Engineer: The target is PilT, the type IV pili twitching motility protein from bacteria: MQLSFVLQAVITQSLLPRIGGGRVPAVEVMVVTPAIRALIREDKVHQIYSAIQAGGKYGMQTMNMSLASLYLKRLITIEDAMRRSPDPNELSELIARQQMQAPARKGF

The starting minibinder is: SNMRIEVEITTKKGTRHYEADREEIEELKREARGEIPEEEEGEERRELLLPAVARKLQERIREEEEDLESLRIDVFLDDDDDDDQ

Computed backbone of the complex, before any changes:
């Protein structure tokens, strides 16, 4: 019997060169909640990205959030992060935000 | 409800697609359930299960594919909320 199947989750992974050798995954996770499904029906792409950013309890993250995390952990270069980013301007903003909010250590 | 999982794998040789078979899906579900808080039930548990299943599959593929470049996993459920309807 053919049933109507509805997309419920998407994981997208891209492997990037790791500083020091090897590779490391950048991962986007989207769970299609009722709220996100409504946004997809209405073709409201920017609101979908915001909903993913707010969906941490479901393990959701955008590609840019993952890339920013890897860069800030010094696992990938900024050049490789920007090359793989679907929106490099947003990635730059995320990195800047995270650096301003990070606990202070030796700032030099 | 029935789950369908489609996978797109890109390696140096190119991109291929496959669909996980039922046995693989049930094994992934079993493994993924261990990551979900025991007290969650209903739609919340189902919503947490989906990314956990996909993440377990991602881990397997990453271990099996030495030439992996990128990976996409799409998880689908049937349209019914309830197996009894």
């Amino acid at each position: 019997m053919q049933l109507s199947f509805v997309l419920q989750a998407v994981i997208t992974q891209s492997l990037l060169p790791r500083i020091g050798g090897g590779r490391v995954p950048a991962v986007e996770v989207m769970v299609v909640t009722p709220a996100i499904r409504a946004l997809i029906r209405e073709d409201k792409v920017h609101q979908i990205y915001s909903a993913i950013q707010a969906g941490g309890k479901y393990g959701m993250q955008t590609m840019n959030m993952s890339l920013a995390s890897l860069y800030l952990k010094r696992l990938i270069t900024i050049e490789d992060a920007m090359r793989r980013s679907p929106d490099p301007n947003e990635l730059s903003e995320l990195i800047a935000r995270q650096q301003m909010q990070a606990p202070a250590r030796k700032g030099f | 409800s029935n789950m369908r999982i489609e996978v797109e794998i890109t390696t140096k040789k190119g991109t291929r697609h496959y669909e996980a078979d039922r046995e693989e899906i049930e094994e992934l579900k079993r493994e993924a359930r261990g990551e979900i808080p025991e007290e969650e039930e209903g739609e919340e548990r189902r919503e947490l299960l989906l990314p956990a299943v996909a993440r377990k599959l991602q881990e397997r593929i990453r271990e099996e594919e030495e030439d992996l470049e990128s990976l996409r996993i799409d998880v689908f459920l049937d349209d019914d909320d309830d197996d009894d309807q």

Analyst: All structures and binding changes here are computed by a model, not measured.

Engineer: What does L50N, in the binder's second helix, do?

Analyst: Predicted affinity rises sharply. Asn50 lies against the target's Gln8, as the leucine did, and binder Pro51 gains contact with target Ala9. A small amide may suit the polar glutamine better and let the helix settle closer. This design becomes the incumbent.

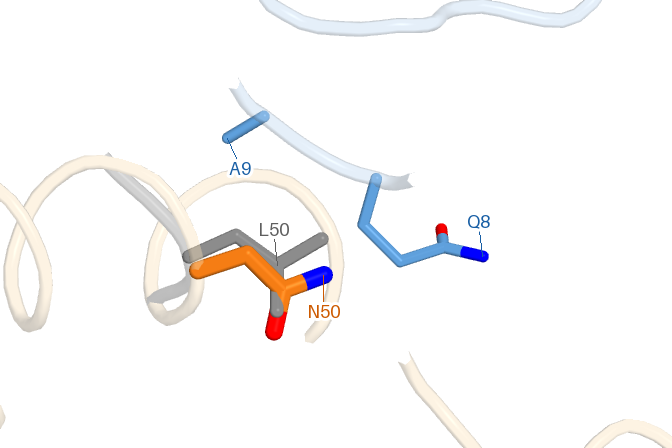
L50N beside target Gln8 and Ala9, with the old side chain gray, the new one orange and target residues blue. Each close-up shows one of several predicted models, with close polar atoms joined by dashes; the text follows the consensus of the predictions, so the two can differ.

Engineer: And R62Y, farther along that helix?

Analyst: Predicted binding is about the same. The arginine only grazes target Gln13 and Pro25, whereas the tyrosine rests against Leu15 and Pro25, and binder Gln58 reaches target Ile11. The extra nonpolar contact brings no evident benefit, so Arg62 stays.

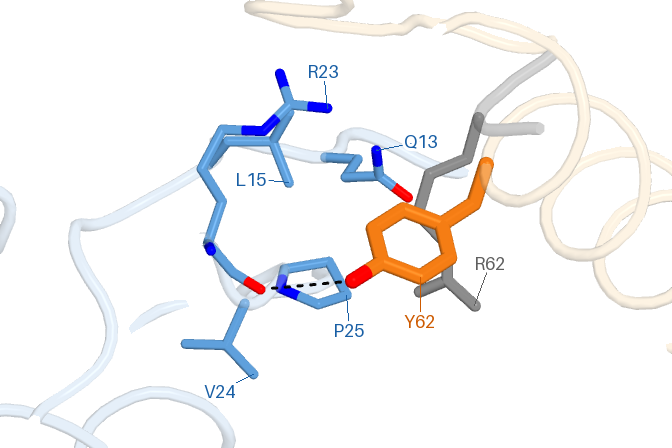
R62Y with target Gln13, Leu15, Arg23, Val24 and Pro25.

Engineer: What about reversing a charge in the third strand with R72E?

Analyst: It is expected to make little difference. Either side chain leans on target Val10, probably through its aliphatic stem, which would leave the charged tip unimportant. Arg72 remains.

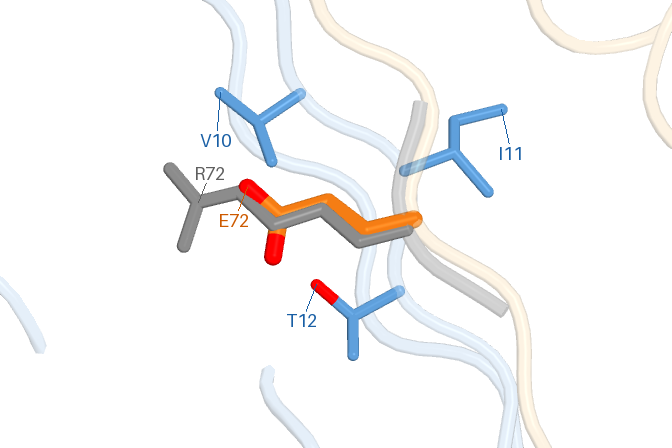
R72E near target Val10, Ile11 and Thr12.

Engineer: How does E69Y fare, at the start of that strand?

Analyst: It is predicted to impair binding. Tyr69 keeps the glutamate's main-chain pairing with target Leu15 and adds a hydrogen bond, involving backbone, with target Arg84. These contacts don't explain the decline, and Glu69 is retained.

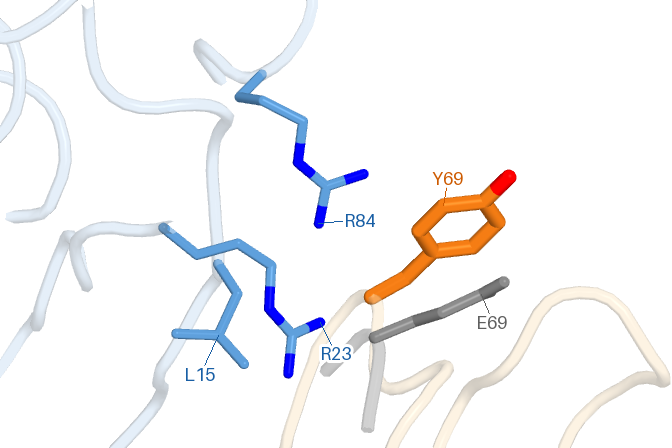
E69Y with target Leu15, Arg23 and Arg84.

Engineer: What happens with L71P?

Analyst: A large predicted loss, with no reliable bound arrangement. Leu71 pairs its backbone with that of target Gln13. Proline lacks an amide hydrogen and fits poorly within a strand, so it probably disrupts that pairing. The substitution is dropped.

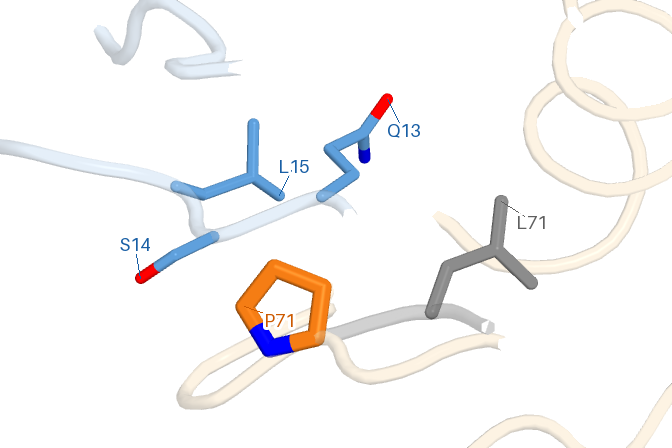
L71P laid onto the earlier design's pose, near target Gln13, Ser14 and Leu15.

Engineer: Back at position 50, what about N50D?

Analyst: Predicted affinity falls. Aspartate touches target Gln8 just as asparagine does, and their shapes are nearly identical. I infer that a negative charge is costly to shield from water here. The incumbent keeps Asn50, which is both polar and neutral.

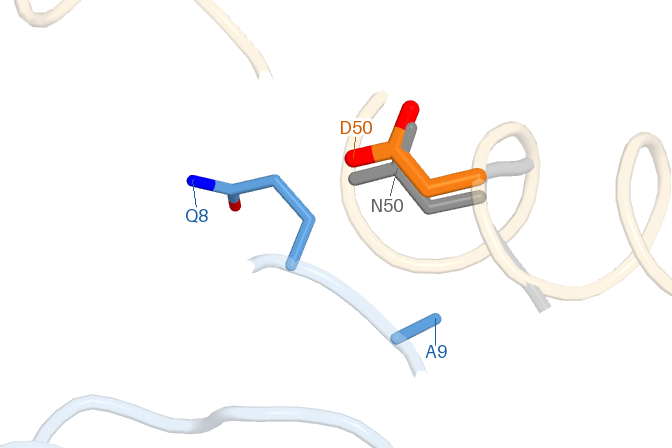
N50D beside target Gln8 and Ala9.

Engineer: What does V75I do in the third strand?

Analyst: It is expected to hurt. The backbone hydrogen bonds to target Gln8 and Ala9 persist, but binder Pro51 loses its contact with Ala9. The added carbon may nudge the binder's helix away from the target, so Val75 stays.

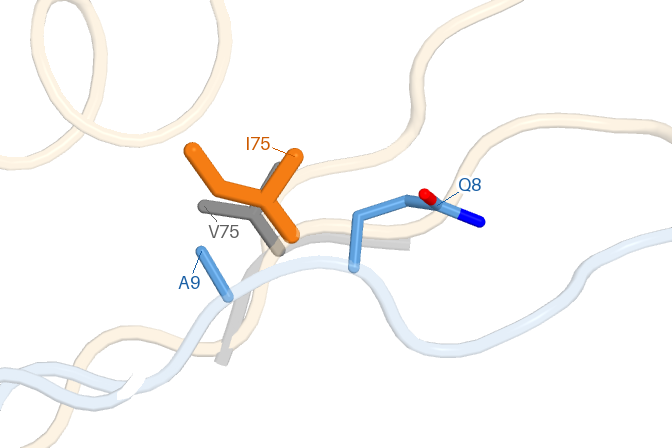
V75I opposite target Gln8 and Ala9.

Engineer: And V75L, which branches differently?

Analyst: That is also a predicted loss. Leucine preserves the same backbone bonds and touches target Gln8, while binder Gln58 meets target Ile11. Yet Pro51 again parts from Ala9. Since both isomers fall short of valine, size seems to matter more than branching. Valine remains.

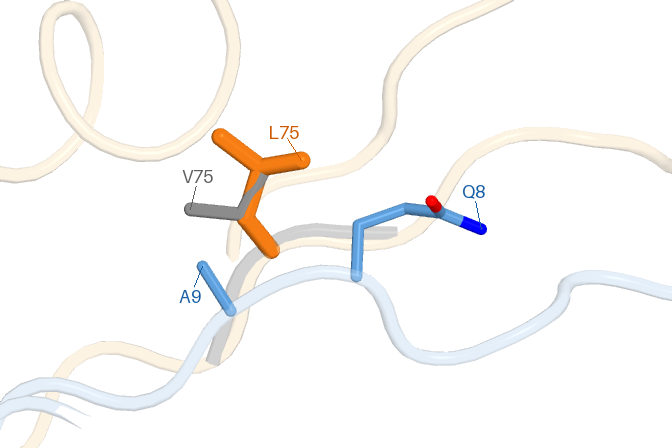
V75L opposite target Gln8 and Ala9.

Engineer: How about L68S, in the loop before that strand?

Analyst: Predicted affinity holds roughly steady. Serine gives up the leucine's contact with target Leu15 but retains the backbone hydrogen bond with target Arg23, and binder Gln58 picks up target Ile11. The leucine's nonpolar contact appears dispensable, though with no gain the incumbent stands.

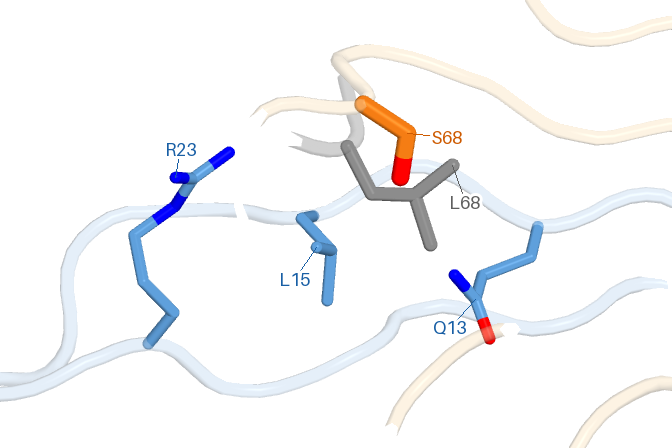
L68S with target Gln13, Leu15 and Arg23.

Engineer: What comes of D80G, in the binder's tail?

Analyst: No real change is predicted. Asp80 merely brushes target Leu3, and glycine makes no lasting contact. This position seems peripheral to the interface, and the aspartate stays.

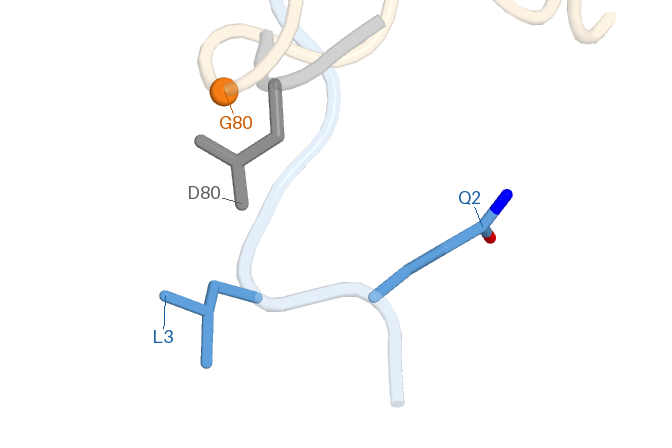
D80G near target Gln2 and Leu3.

Engineer: What if the loop takes L68W?

Analyst: Predicted affinity drops steeply, and the binder shifts. Trp68 abandons target Leu15 and Arg23 for Ile11, Thr12 and Gln13, with a backbone hydrogen bond to the last. Binder Gln58 gains Ile11, but Arg4 leaves target Phe5, Pro51 leaves Ala9, and Glu47 loses its hydrogen bond to Tyr58. Given that serine is tolerated, the ring is probably too bulky for the original arrangement. Leu68 is kept.

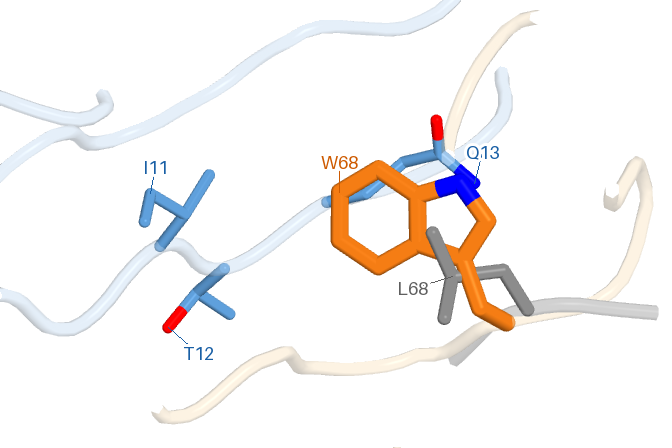
L68W with the old binder laid onto the new pose, near target Ile11, Thr12 and Gln13.

Engineer: What does E47H do in the second helix?

Analyst: It is predicted to improve binding. The glutamate touched and hydrogen-bonded to target Tyr58. Histidine gives up that bond but spreads its contact across target Val31, Thr33 and Tyr58, while binder Glu44 now touches the tyrosine and supplies a hydrogen bond. A flat, largely neutral ring plausibly suits this partly nonpolar patch better than a carboxylate. His47 joins Asn50 in the incumbent.

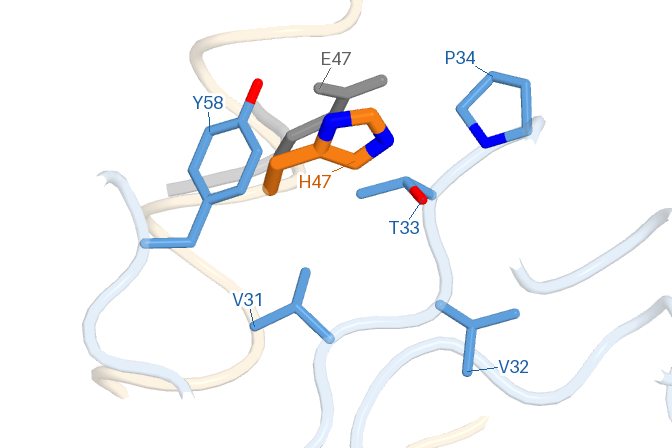
E47H with target Val31, Val32, Thr33, Pro34 and Tyr58.

Engineer: And an aromatic at position 75, V75Y?

Analyst: It is expected to hurt badly. Valine's backbone pairs with target Gln8 and Ala9, but with tyrosine the model cannot place the binder with any certainty. That fits a space too tight even for leucine or isoleucine. Val75 stays.

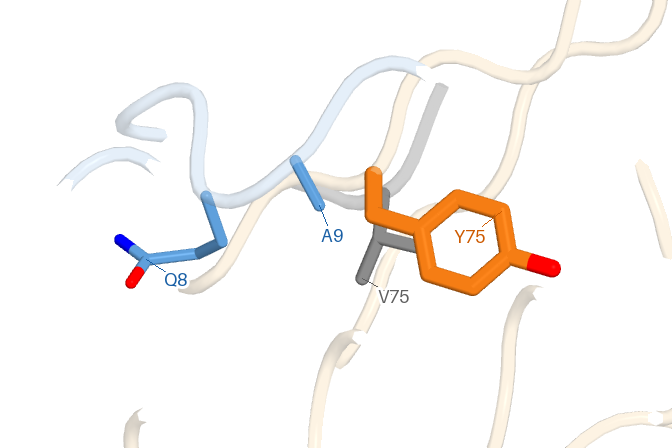
V75Y near target Gln8 and Ala9.

Engineer: Next door, how does F76E fare?

Analyst: Predicted binding hardly moves. Phenylalanine lies along target Val6 and Leu7, and glutamate touches both, plus Phe5. An aromatic ring is apparently unnecessary here, but the incumbent keeps it.

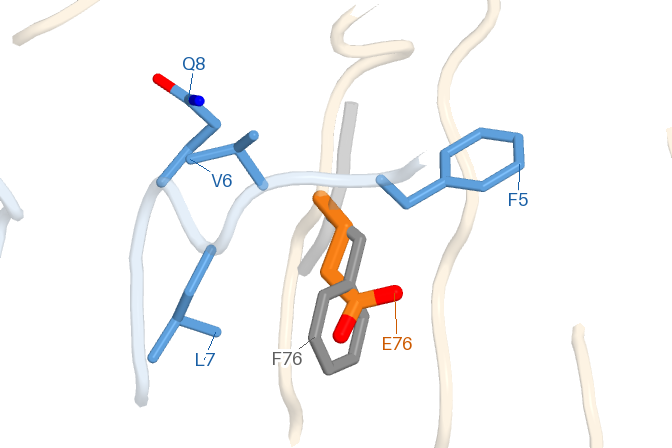
F76E alongside target Phe5, Val6, Leu7 and Gln8.

Engineer: What about L71Q?

Analyst: That gives a predicted gain. Glutamine keeps the leucine's backbone pairing with target Gln13, and its side chain now touches and hydrogen-bonds to that residue. Binder Arg62 also bonds to Gln13, and binder Gln58 meets target Ile11 and bonds to its backbone. An amide can both donate and accept hydrogen bonds, and this polar network seems to outweigh the loss of Pro51's contact with target Ala9. Gln71 is carried forward.

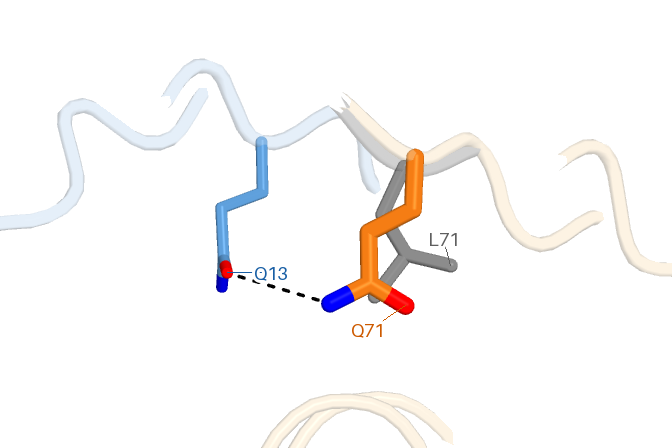
L71Q beside target Gln13.

Engineer: What does I73Y do, mid-strand?

Analyst: Predicted affinity falls heavily, and no dependable complex emerges. Ile73 pairs its backbone with target Ile11. Strand side chains alternate, so it should point the same way as Val75, and tyrosine may crowd the same layer. Isoleucine stays.

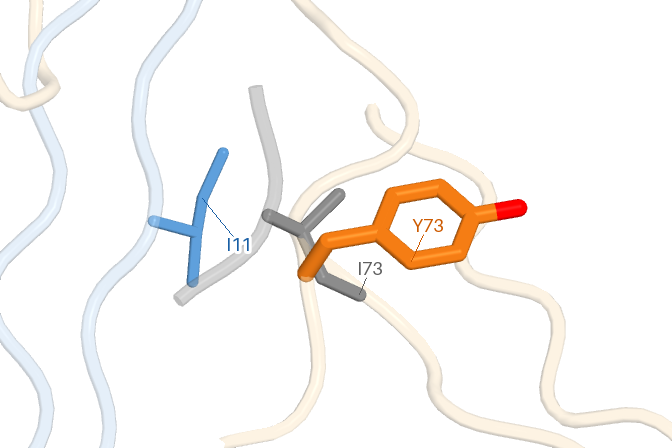
I73Y laid onto the earlier design's pose, near target Ile11.

Engineer: And E69L?

Analyst: The predicted effect is neutral. Leucine maintains the glutamate's main-chain bond with target Leu15. The charge therefore seems unnecessary, and tyrosine's earlier penalty may reflect its ring more than the missing acid. Glu69 remains.

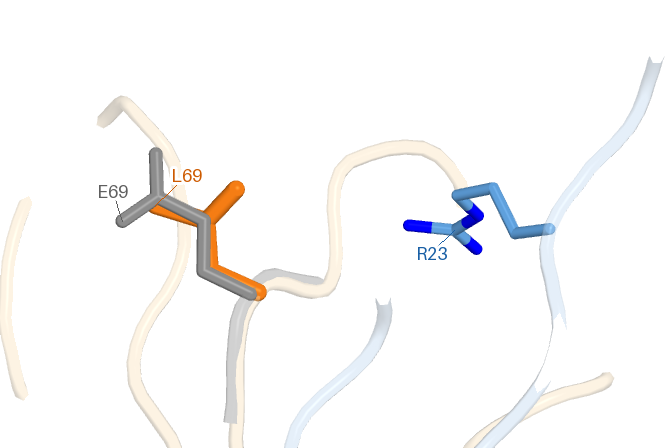
E69L near target Arg23.

Engineer: What does F76E do now that Gln71 is in place?

Analyst: Once more, predicted affinity is essentially level. In this round both side chains contact target Phe5, Val6 and Leu7. Lying along that strand may count for more than the side chain's chemistry. Phe76 stays.

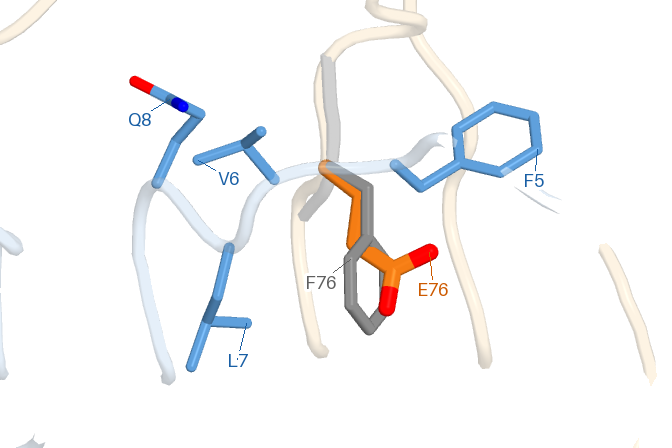
F76E in the Gln71 design, with target Phe5, Val6, Leu7 and Gln8.

Engineer: Which design comes out best overall?

Analyst: E47H/L50N/L71Q, with a confidently modelled interface and a large predicted gain over the start. Its sequence is: SNMRIEVEITTKKGTRHYEADREEIEELKREARGEIPEEEEGEERRHLLNPAVARKLQERIREEEEDLESQRIDVFLDDDDDDDQ

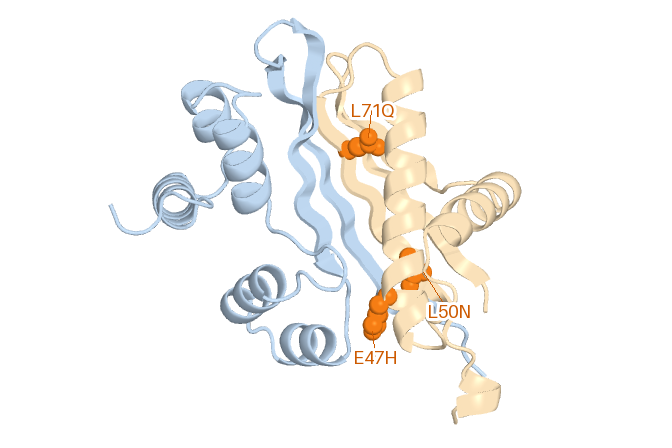
The whole final complex, with the target pale blue, the binder pale orange and side chains that differ from the start as orange spheres.

Engineer: So what does this target want from a binder?

Analyst: The predictions favor a strand that pairs with the target's backbone from Ser4 to Leu15, through binder positions 69, 71, 73, 75, 77 and 79. On that strand they prefer compact, branched side chains, isoleucine at 73 and valine at 75, and a glutamine at 71 that joins Gln58 and Arg62 around target Gln13.

On the helix alongside, they favor a small neutral amide at 50 against target Gln8, and histidine at 47 against target Val31, Thr33 and Tyr58. Binder Glu44 bonds to that tyrosine and forms a salt bridge with target Lys57.

Positions 62, 72, 76 and 80 tolerate the substitutions tried, so an added contact is no guarantee of a predicted gain. The predictions argue against proline at 71, aspartate at 50, enlarging Val75, tryptophan at 68, and tyrosine at 69 or 73.